The target is a DUF6593 domain-containing protein from Mycena.

Target sequence: MFLKMTEISPINTVFYDGNTGRPLYKTSTPKLLGGTTHVSCAIESPLTSPEHGGAETTQFAHLASIDFHEYHIKKPSVITFRGNERVVNEWLKKEGAGRGWWGPHRPFTAEDGKDYKWLLKANHVELRTNDVSEILVACFHPRKDRLFKKGKEPAALEVKEGYEAILDEIVVTFVFLEQLRGIYDRGEEVIS

Starting minibinder sequence: MLTLEERVEKLQERVEKLDDNEEDLIEKIHILQFFIEQALEIIENSKDEKEKKEAEKTAEKLISKLADLVEKVEKLQAERKKQ

Here is the predicted structure of the unmutated complex.
Amino acid sequence: MFLKMTEISPINTVFYDGNTGRPLYKTSTPKLLGGTTHVSCAIESPLTSPEHGGAETTQFAHLASIDFHEYHIKKPSVITFRGNERVVNEWLKKEGAGRGWWGPHRPFTAEDGKDYKWLLKANHVELRTNDVSEILVACFHPRKDRLFKKGKEPAALEVKEGYEAILDEIVVTFVFLEQLRGIYDRGEEVIS
Amino acid sequence: MLTLEERVEKLQERVEKLDDNEEDLIEKIHILQFFIEQALEIIENSKDEKEKKEAEKTAEKLISKLADLVEKVEKLQAERKKQ
């Protein structure tokens, strides 16, 4: 499954199904400085059927709130997921030898009772099983700017077959971690 | 003499008093704060003395950049409020 994004920013975008064009998740951050990111998921209504222009009438239900505090000294980031408040560093624990400016691995146990880990890399984040197999579960594909072609390829979060049961957790944790990785990505110019 | 962490805490208090204007500069302030925090974590937690020394140099450089940028934004915001 490919969740395509309408905008480059993970905190203000719509994630839509790349095959059907249907909106699946929405993120909104009304106040960019110190504001809470609201993550919502599409709900089915009588007006969302394909025959009746469902894309224009898609309704969203609240899924999570993200309070991003990674730029504050000793102030924890918090995700309230399905009404359950979780301190990010307790939920998405920092783990890893080889820690550098890219940040540590982020292992967690998902609602399915299985162990996963997020990896922050130079140009994307990816989710793998937290075992010796390290099976790829999800991978972010950044937006591609075409030098000599009209238009742009949208950014997409690819979720591998068989992991749809934890899709909500994948999207919510992705939004936090891609925002975090984006700071590393933009930071080279600022810190030099 | 203040520690690196104490200097950063004082600068963070000043950043929290800034309004939302000058968004590009505020973003740069946030990016500096983020990397300063990463360097401070390495200083506190690393067992590699070479890594710690490099993180200390990075923190010193970035704290200086942050102080300059915060002062610049404070002056811009103060000047705007006089009008």

The structures and binding effects described here are all inferred by computation, and none has been observed in an experiment.

What happens when binder Q33, which rests against target Y71 from helix 2, is swapped in Q33D? The swap is predicted to be very harmful, and the starting sequence remains the working design. The variant cannot be placed reliably on the target. Aspartate is shorter and charged, so it may lose the contact with the ring while bringing an unpaired charge into the interface.

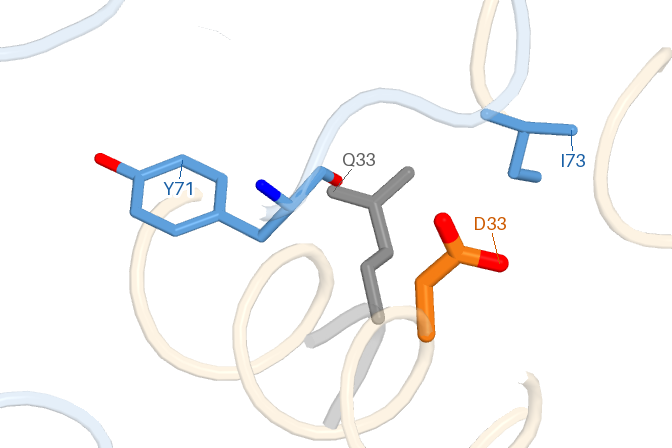
Q33D near target Y71 and I73, with the old side chain gray, the new one orange and target residues blue. Dashes in these pictures mark polar contacts in a single prediction; a bond that most other predictions lack is treated as absent in the text.

How does the binder respond to L62A, at a helix 3 leucine that touches target I191? Harm is predicted, and the leucine stays. No dependable binding arrangement emerges. Alanine's lone methyl group probably cannot reach I191, and it may also leave a gap between the binder's own helices.

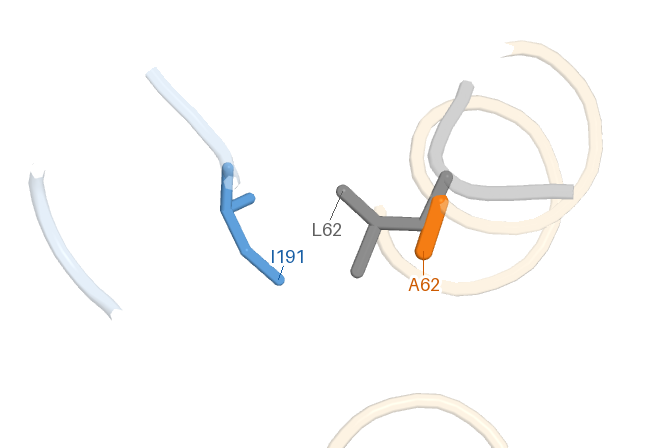
L62A beside target I191.

What about F34H and Q38F together on helix 2? Binder F34 nestles among target E70, Y71, L180, I183 and Y184, while Q38 only grazes Y184. The pair is predicted to be severely harmful and is dropped. The binder's placement becomes uncertain. A polar histidine may suit this largely hydrophobic pocket poorly, or the added phenylalanine may crowd Y184; this round cannot separate the two.

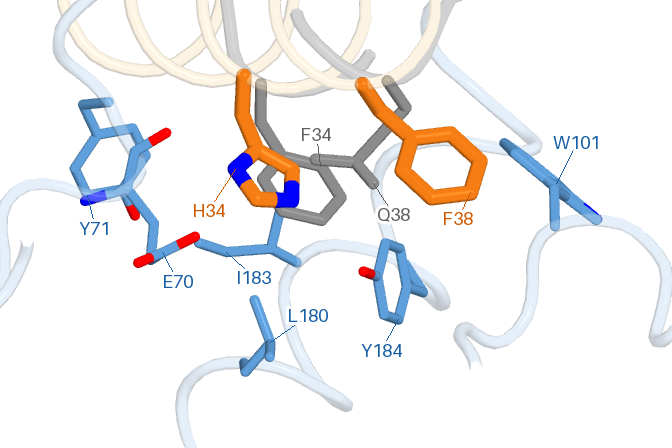
F34H and Q38F with target E70, Y71, W101, L180, I183 and Y184.

What does K65E do, reversing a helix 3 charge where the lysine hydrogen-bonds to the backbone of target S192? It is predicted to be harmless but no improvement, so it is not kept. E65 finds no lasting partner and binder K61 loses its hydrogen bond to the target I191 backbone, while binder I31 gains contact with target R186. These exposed hydrogen bonds probably contribute little, or the new contact offsets them.

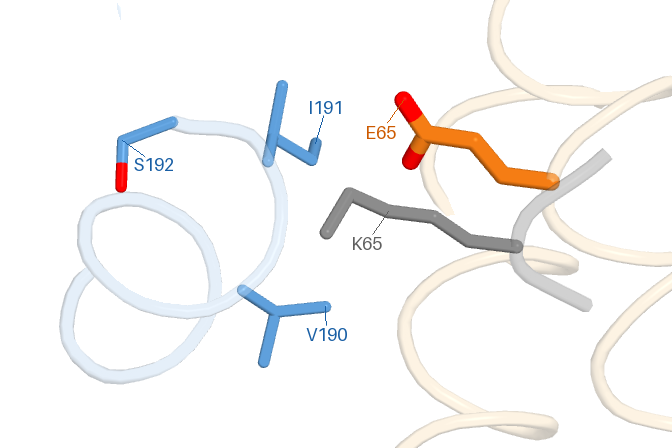
K65E near target V190, I191 and S192.

And F34W alone, in the pocket where the phenylalanine meets target E70, Y71, L180, I183 and Y184? This swap is predicted to be harmful, so F34 remains. The modelled complex no longer settles into a trustworthy arrangement. Tryptophan preserves the aromatic character, which suggests that its larger double ring is more than the pocket can accommodate.

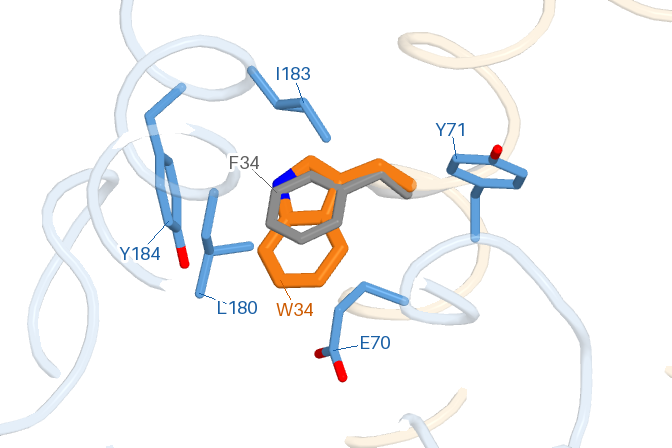
F34W among target E70, Y71, L180, I183 and Y184.

What follows from I26W, at a helix 2 isoleucine lying against target L33? The prediction is that it is harmful, and it is set aside. Where the variant sits is unclear, so no new contacts can be read. A broad, rigid ring may fit against this target loop less well than a compact aliphatic side chain.

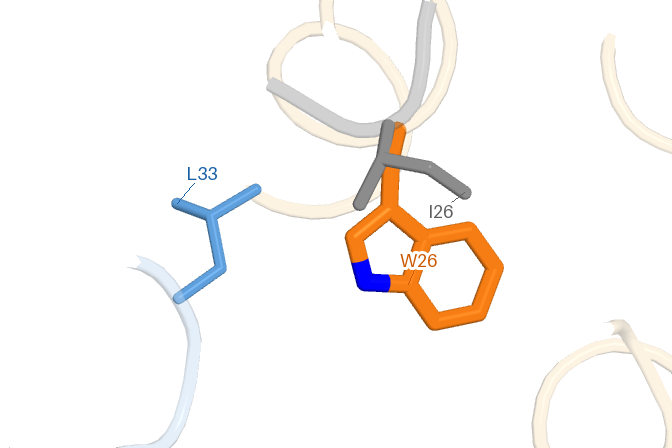
I26W next to target L33.

What about E37L, at a helix 2 glutamate that touches target I73? It is predicted to be very helpful, and the variant becomes the working design. L37 now contacts target Y71, H72 and I73. Binder E9 gains contact with target I73 and binder E23 with target L33, while binder E5 loses its salt bridge to target K74 and binder D20 leaves target L33. The likely reason for the gain is that leucine covers the loop's nonpolar surface without the cost of stripping water from a charged group.

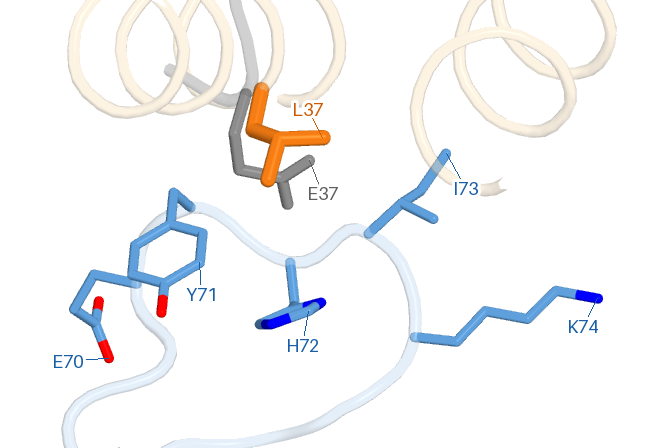
E37L with target E70, Y71, H72, I73 and K74.

What is the effect of L18F, in a binder loop where the leucine has no persistent contact with the target? It is predicted to be strongly harmful and is discarded. The binder docks differently, although F18 makes no lasting target contact either. The contacts do not explain this; perhaps the ring disturbs the turn between helices 1 and 2.

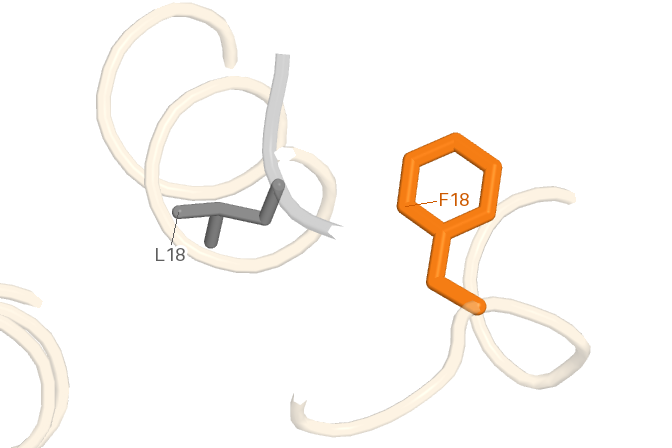
L18F with the old and new binders superimposed and no target residue near enough to draw.

How do E9I and L40R fare together? Binder E9, on helix 1, touches target I73 and forms a salt bridge with target K74, whereas L40, on helix 2, has no regular target partner. Great harm is predicted, and neither swap is kept. The binder shifts to another position, where I9 loses its hold and R40 touches target E70 and hydrogen-bonds to the backbones of target H69 and H72. The lost salt bridge or the new charge could be responsible. Either way, additional hydrogen bonds do not guarantee a better design.

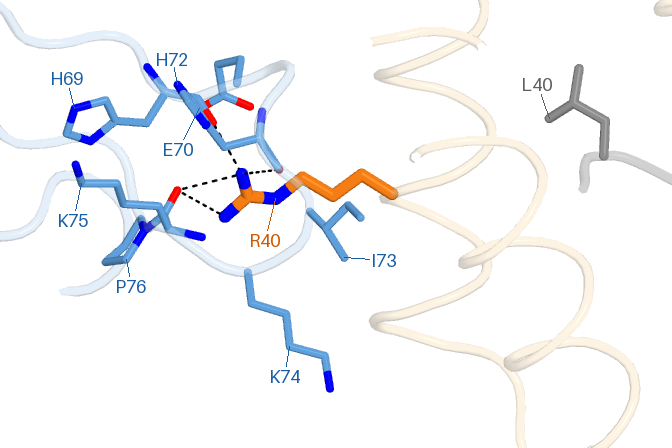
L40R on superimposed binders, with target H69, E70, H72, I73, K74, K75 and P76.

What comes of pairing E5K with H30L? Binder E5, on helix 1, now leans on target I73, and H30, on helix 2, on target Y71. Together the swaps are predicted to be helpful, and both join L37 in the working design. Each new residue keeps its predecessor's partner. Binder E9 gains side-chain packing with target K74, binder Q12 and D20 hydrogen-bond to the backbones of target Y71 and L32 respectively, and binder E23 lets go of target L33. Leucine may cover the tyrosine ring better than histidine does, but neither swap can claim the credit alone.

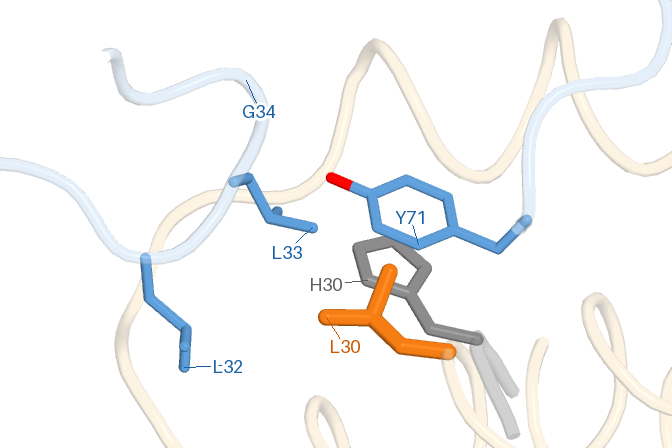
H30L with target L32, L33, G34 and Y71.

What if F35I and L37W are made at once on helix 2? Binder F35 lies among target W101, I183, Y184, G187 and I191, and L37 covers target Y71, H72 and I73. The combination is predicted to be highly harmful, so both old residues stay. The binder is repositioned: I35 has no consistent contact, and W37 lands on target L180, I183 and Y184. Tryptophan may be competing for the pocket that held F34, or isoleucine may be too small to anchor position 35.

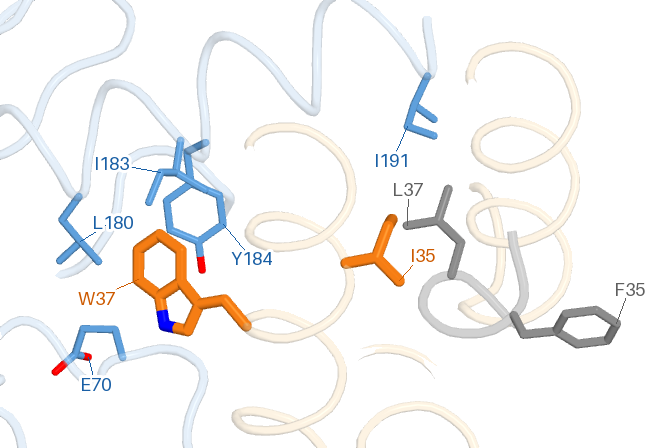
L37W and F35I on superimposed binders, with target E70, L180, I183, Y184 and I191.

What does L18F do in the present working design, where the loop leucine just brushes target L33? Once again it is predicted to be very harmful, and L18 is retained. This time no reliable placement is found at all. The same result in two backgrounds suggests that the leucine matters to the binder's own shape, though the target contacts cannot confirm that.

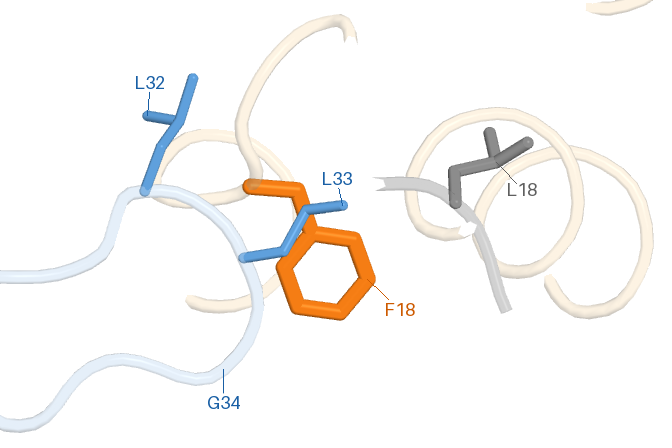
L18F laid onto the working design's pose, near target L32, L33 and G34.

What about E44K, at a helix 2 glutamate that no longer has a stable target partner? The swap is predicted to be harmless, with no real gain, and is left out. K44 is equally unengaged, and the one difference is that binder D20 touches target L33. The position probably faces water, where either charge is comfortable.

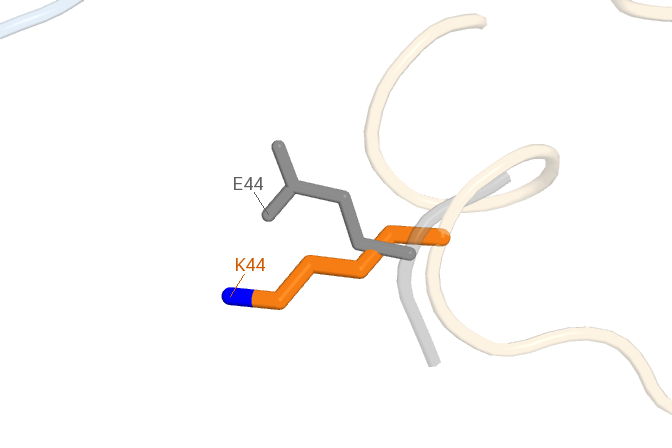
E44K, with no target residue close enough to show.

How does V8D play out, given that this helix 1 valine presses against target I73? The predicted effect is very harmful, so the valine stays. D8 makes no sustained contact, and the binder adopts a different orientation. A carboxylate is a poor neighbor for isoleucine, and aspartate also tends to weaken helices, so both effects may contribute.

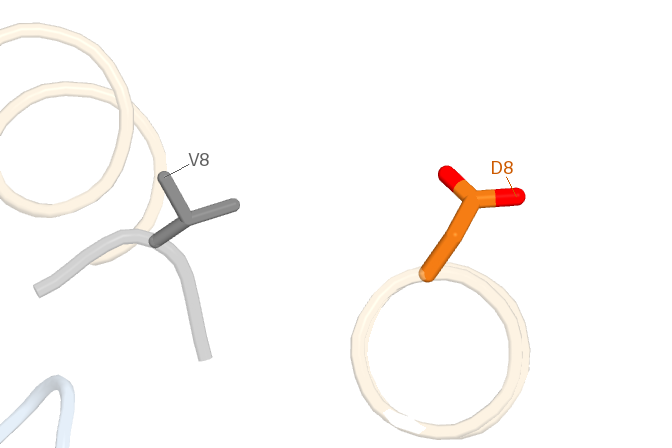
V8D with the two binders overlaid and no target residue in drawing range.

What happens with F34V and L40Y, both on helix 2? Binder F34 fills its pocket of target E70, Y71, L180, I183 and Y184, while L40 has only glancing contact with target I73. The pair is predicted to be harmless, about level with the working design, and is not adopted. V34 keeps Y71, I183 and Y184, and Y40 settles against I73. Binder E9, Q12 and D20 lose packing with target I73, H72 and L32 respectively. Position 34 thus seems able to take a smaller hydrophobic residue, although Y40 may be making up for a loss.

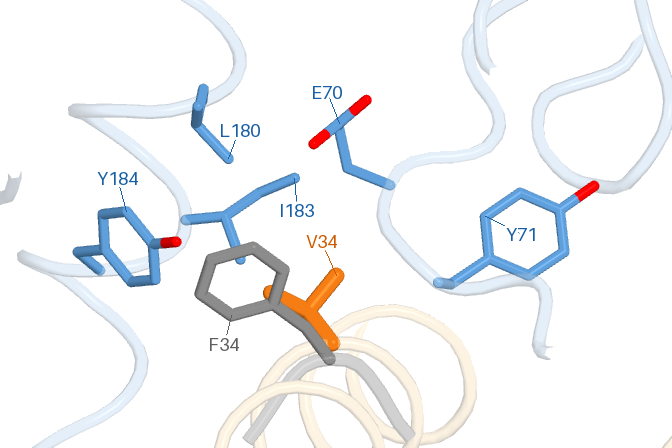
F34V with target E70, Y71, L180, I183 and Y184.

What does Q38E change, at a helix 2 glutamine that only skims target Y184? It is predicted to be harmless and essentially neutral, so the working design is unchanged. E38 both contacts Y184 and hydrogen-bonds to it. That bond may do little more than repay the cost of drawing a charged group out of water.

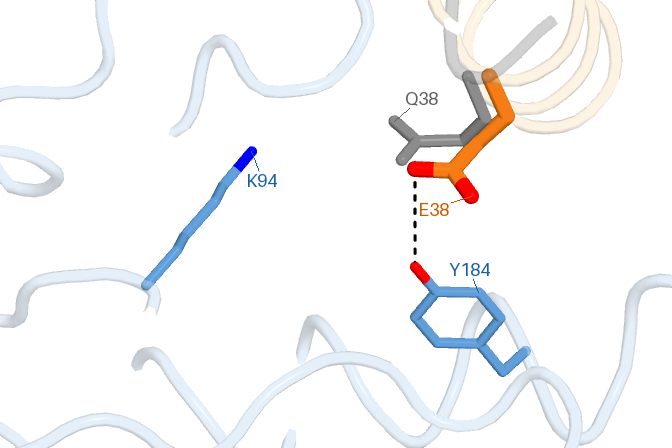
Q38E near target K94 and Y184.

And Q12K? This helix 1 glutamine hydrogen-bonds to the backbones of target Y71 and I73 and lies against H72 and I73. The swap is predicted to be severely harmful, and Q12 is kept. K12 retains only the bond to Y71, and binder K5, V8 and E9 all lose contact with target I73. Glutamine can both donate and accept hydrogen bonds, whereas lysine only donates, so the swap probably releases helix 1 from this loop.

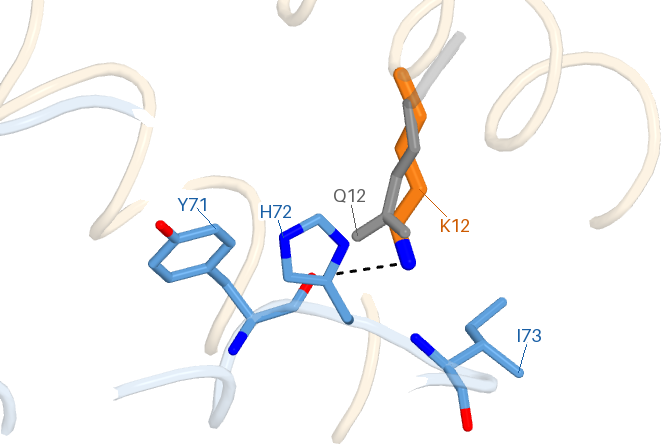
Q12K with target Y71, H72 and I73.

The best design overall carries E5K, H30L and E37L. It is predicted to be much better than the start, with a confidently modelled interface.

Final sequence: MLTLKERVEKLQERVEKLDDNEEDLIEKILILQFFILQALEIIENSKDEKEKKEAEKTAEKLISKLADLVEKVEKLQAERKKQ

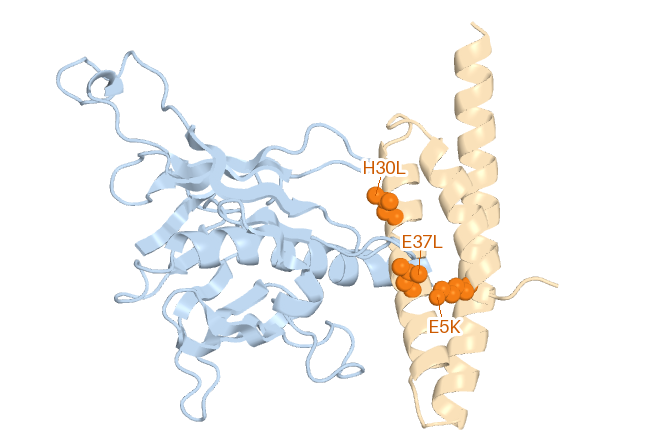
The whole final complex, with the target pale blue, the binder pale orange and side chains that differ from the start as orange spheres.

What, then, does this target want from a binder? The predictions favor hydrophobic cover for the target's Y71–I73 loop, from binder L37, V8 and probably L30, with glutamine at 12 to hydrogen-bond to the loop's backbone and Q33 against Y71. On the target helix running through L180 to I191, they favor a hydrophobic residue no larger than phenylalanine at binder position 34 and leucine at 62. Binder F35 is also deeply engaged there, though it was never changed alone. A compact I26 suits target L32 and L33, and binder L18 is best preserved despite its scant contact.

The predictions argue against aspartate at binder positions 8 and 33, glutamate at 37, lysine at 12, alanine at 62, and bulky rings at 18 and 26 or tryptophan at 34. Charge changes at 38, 44 and 65 make little predicted difference, so well-fitted nonpolar contacts and the glutamine's backbone hydrogen bonds appear to matter more than charges at the rim.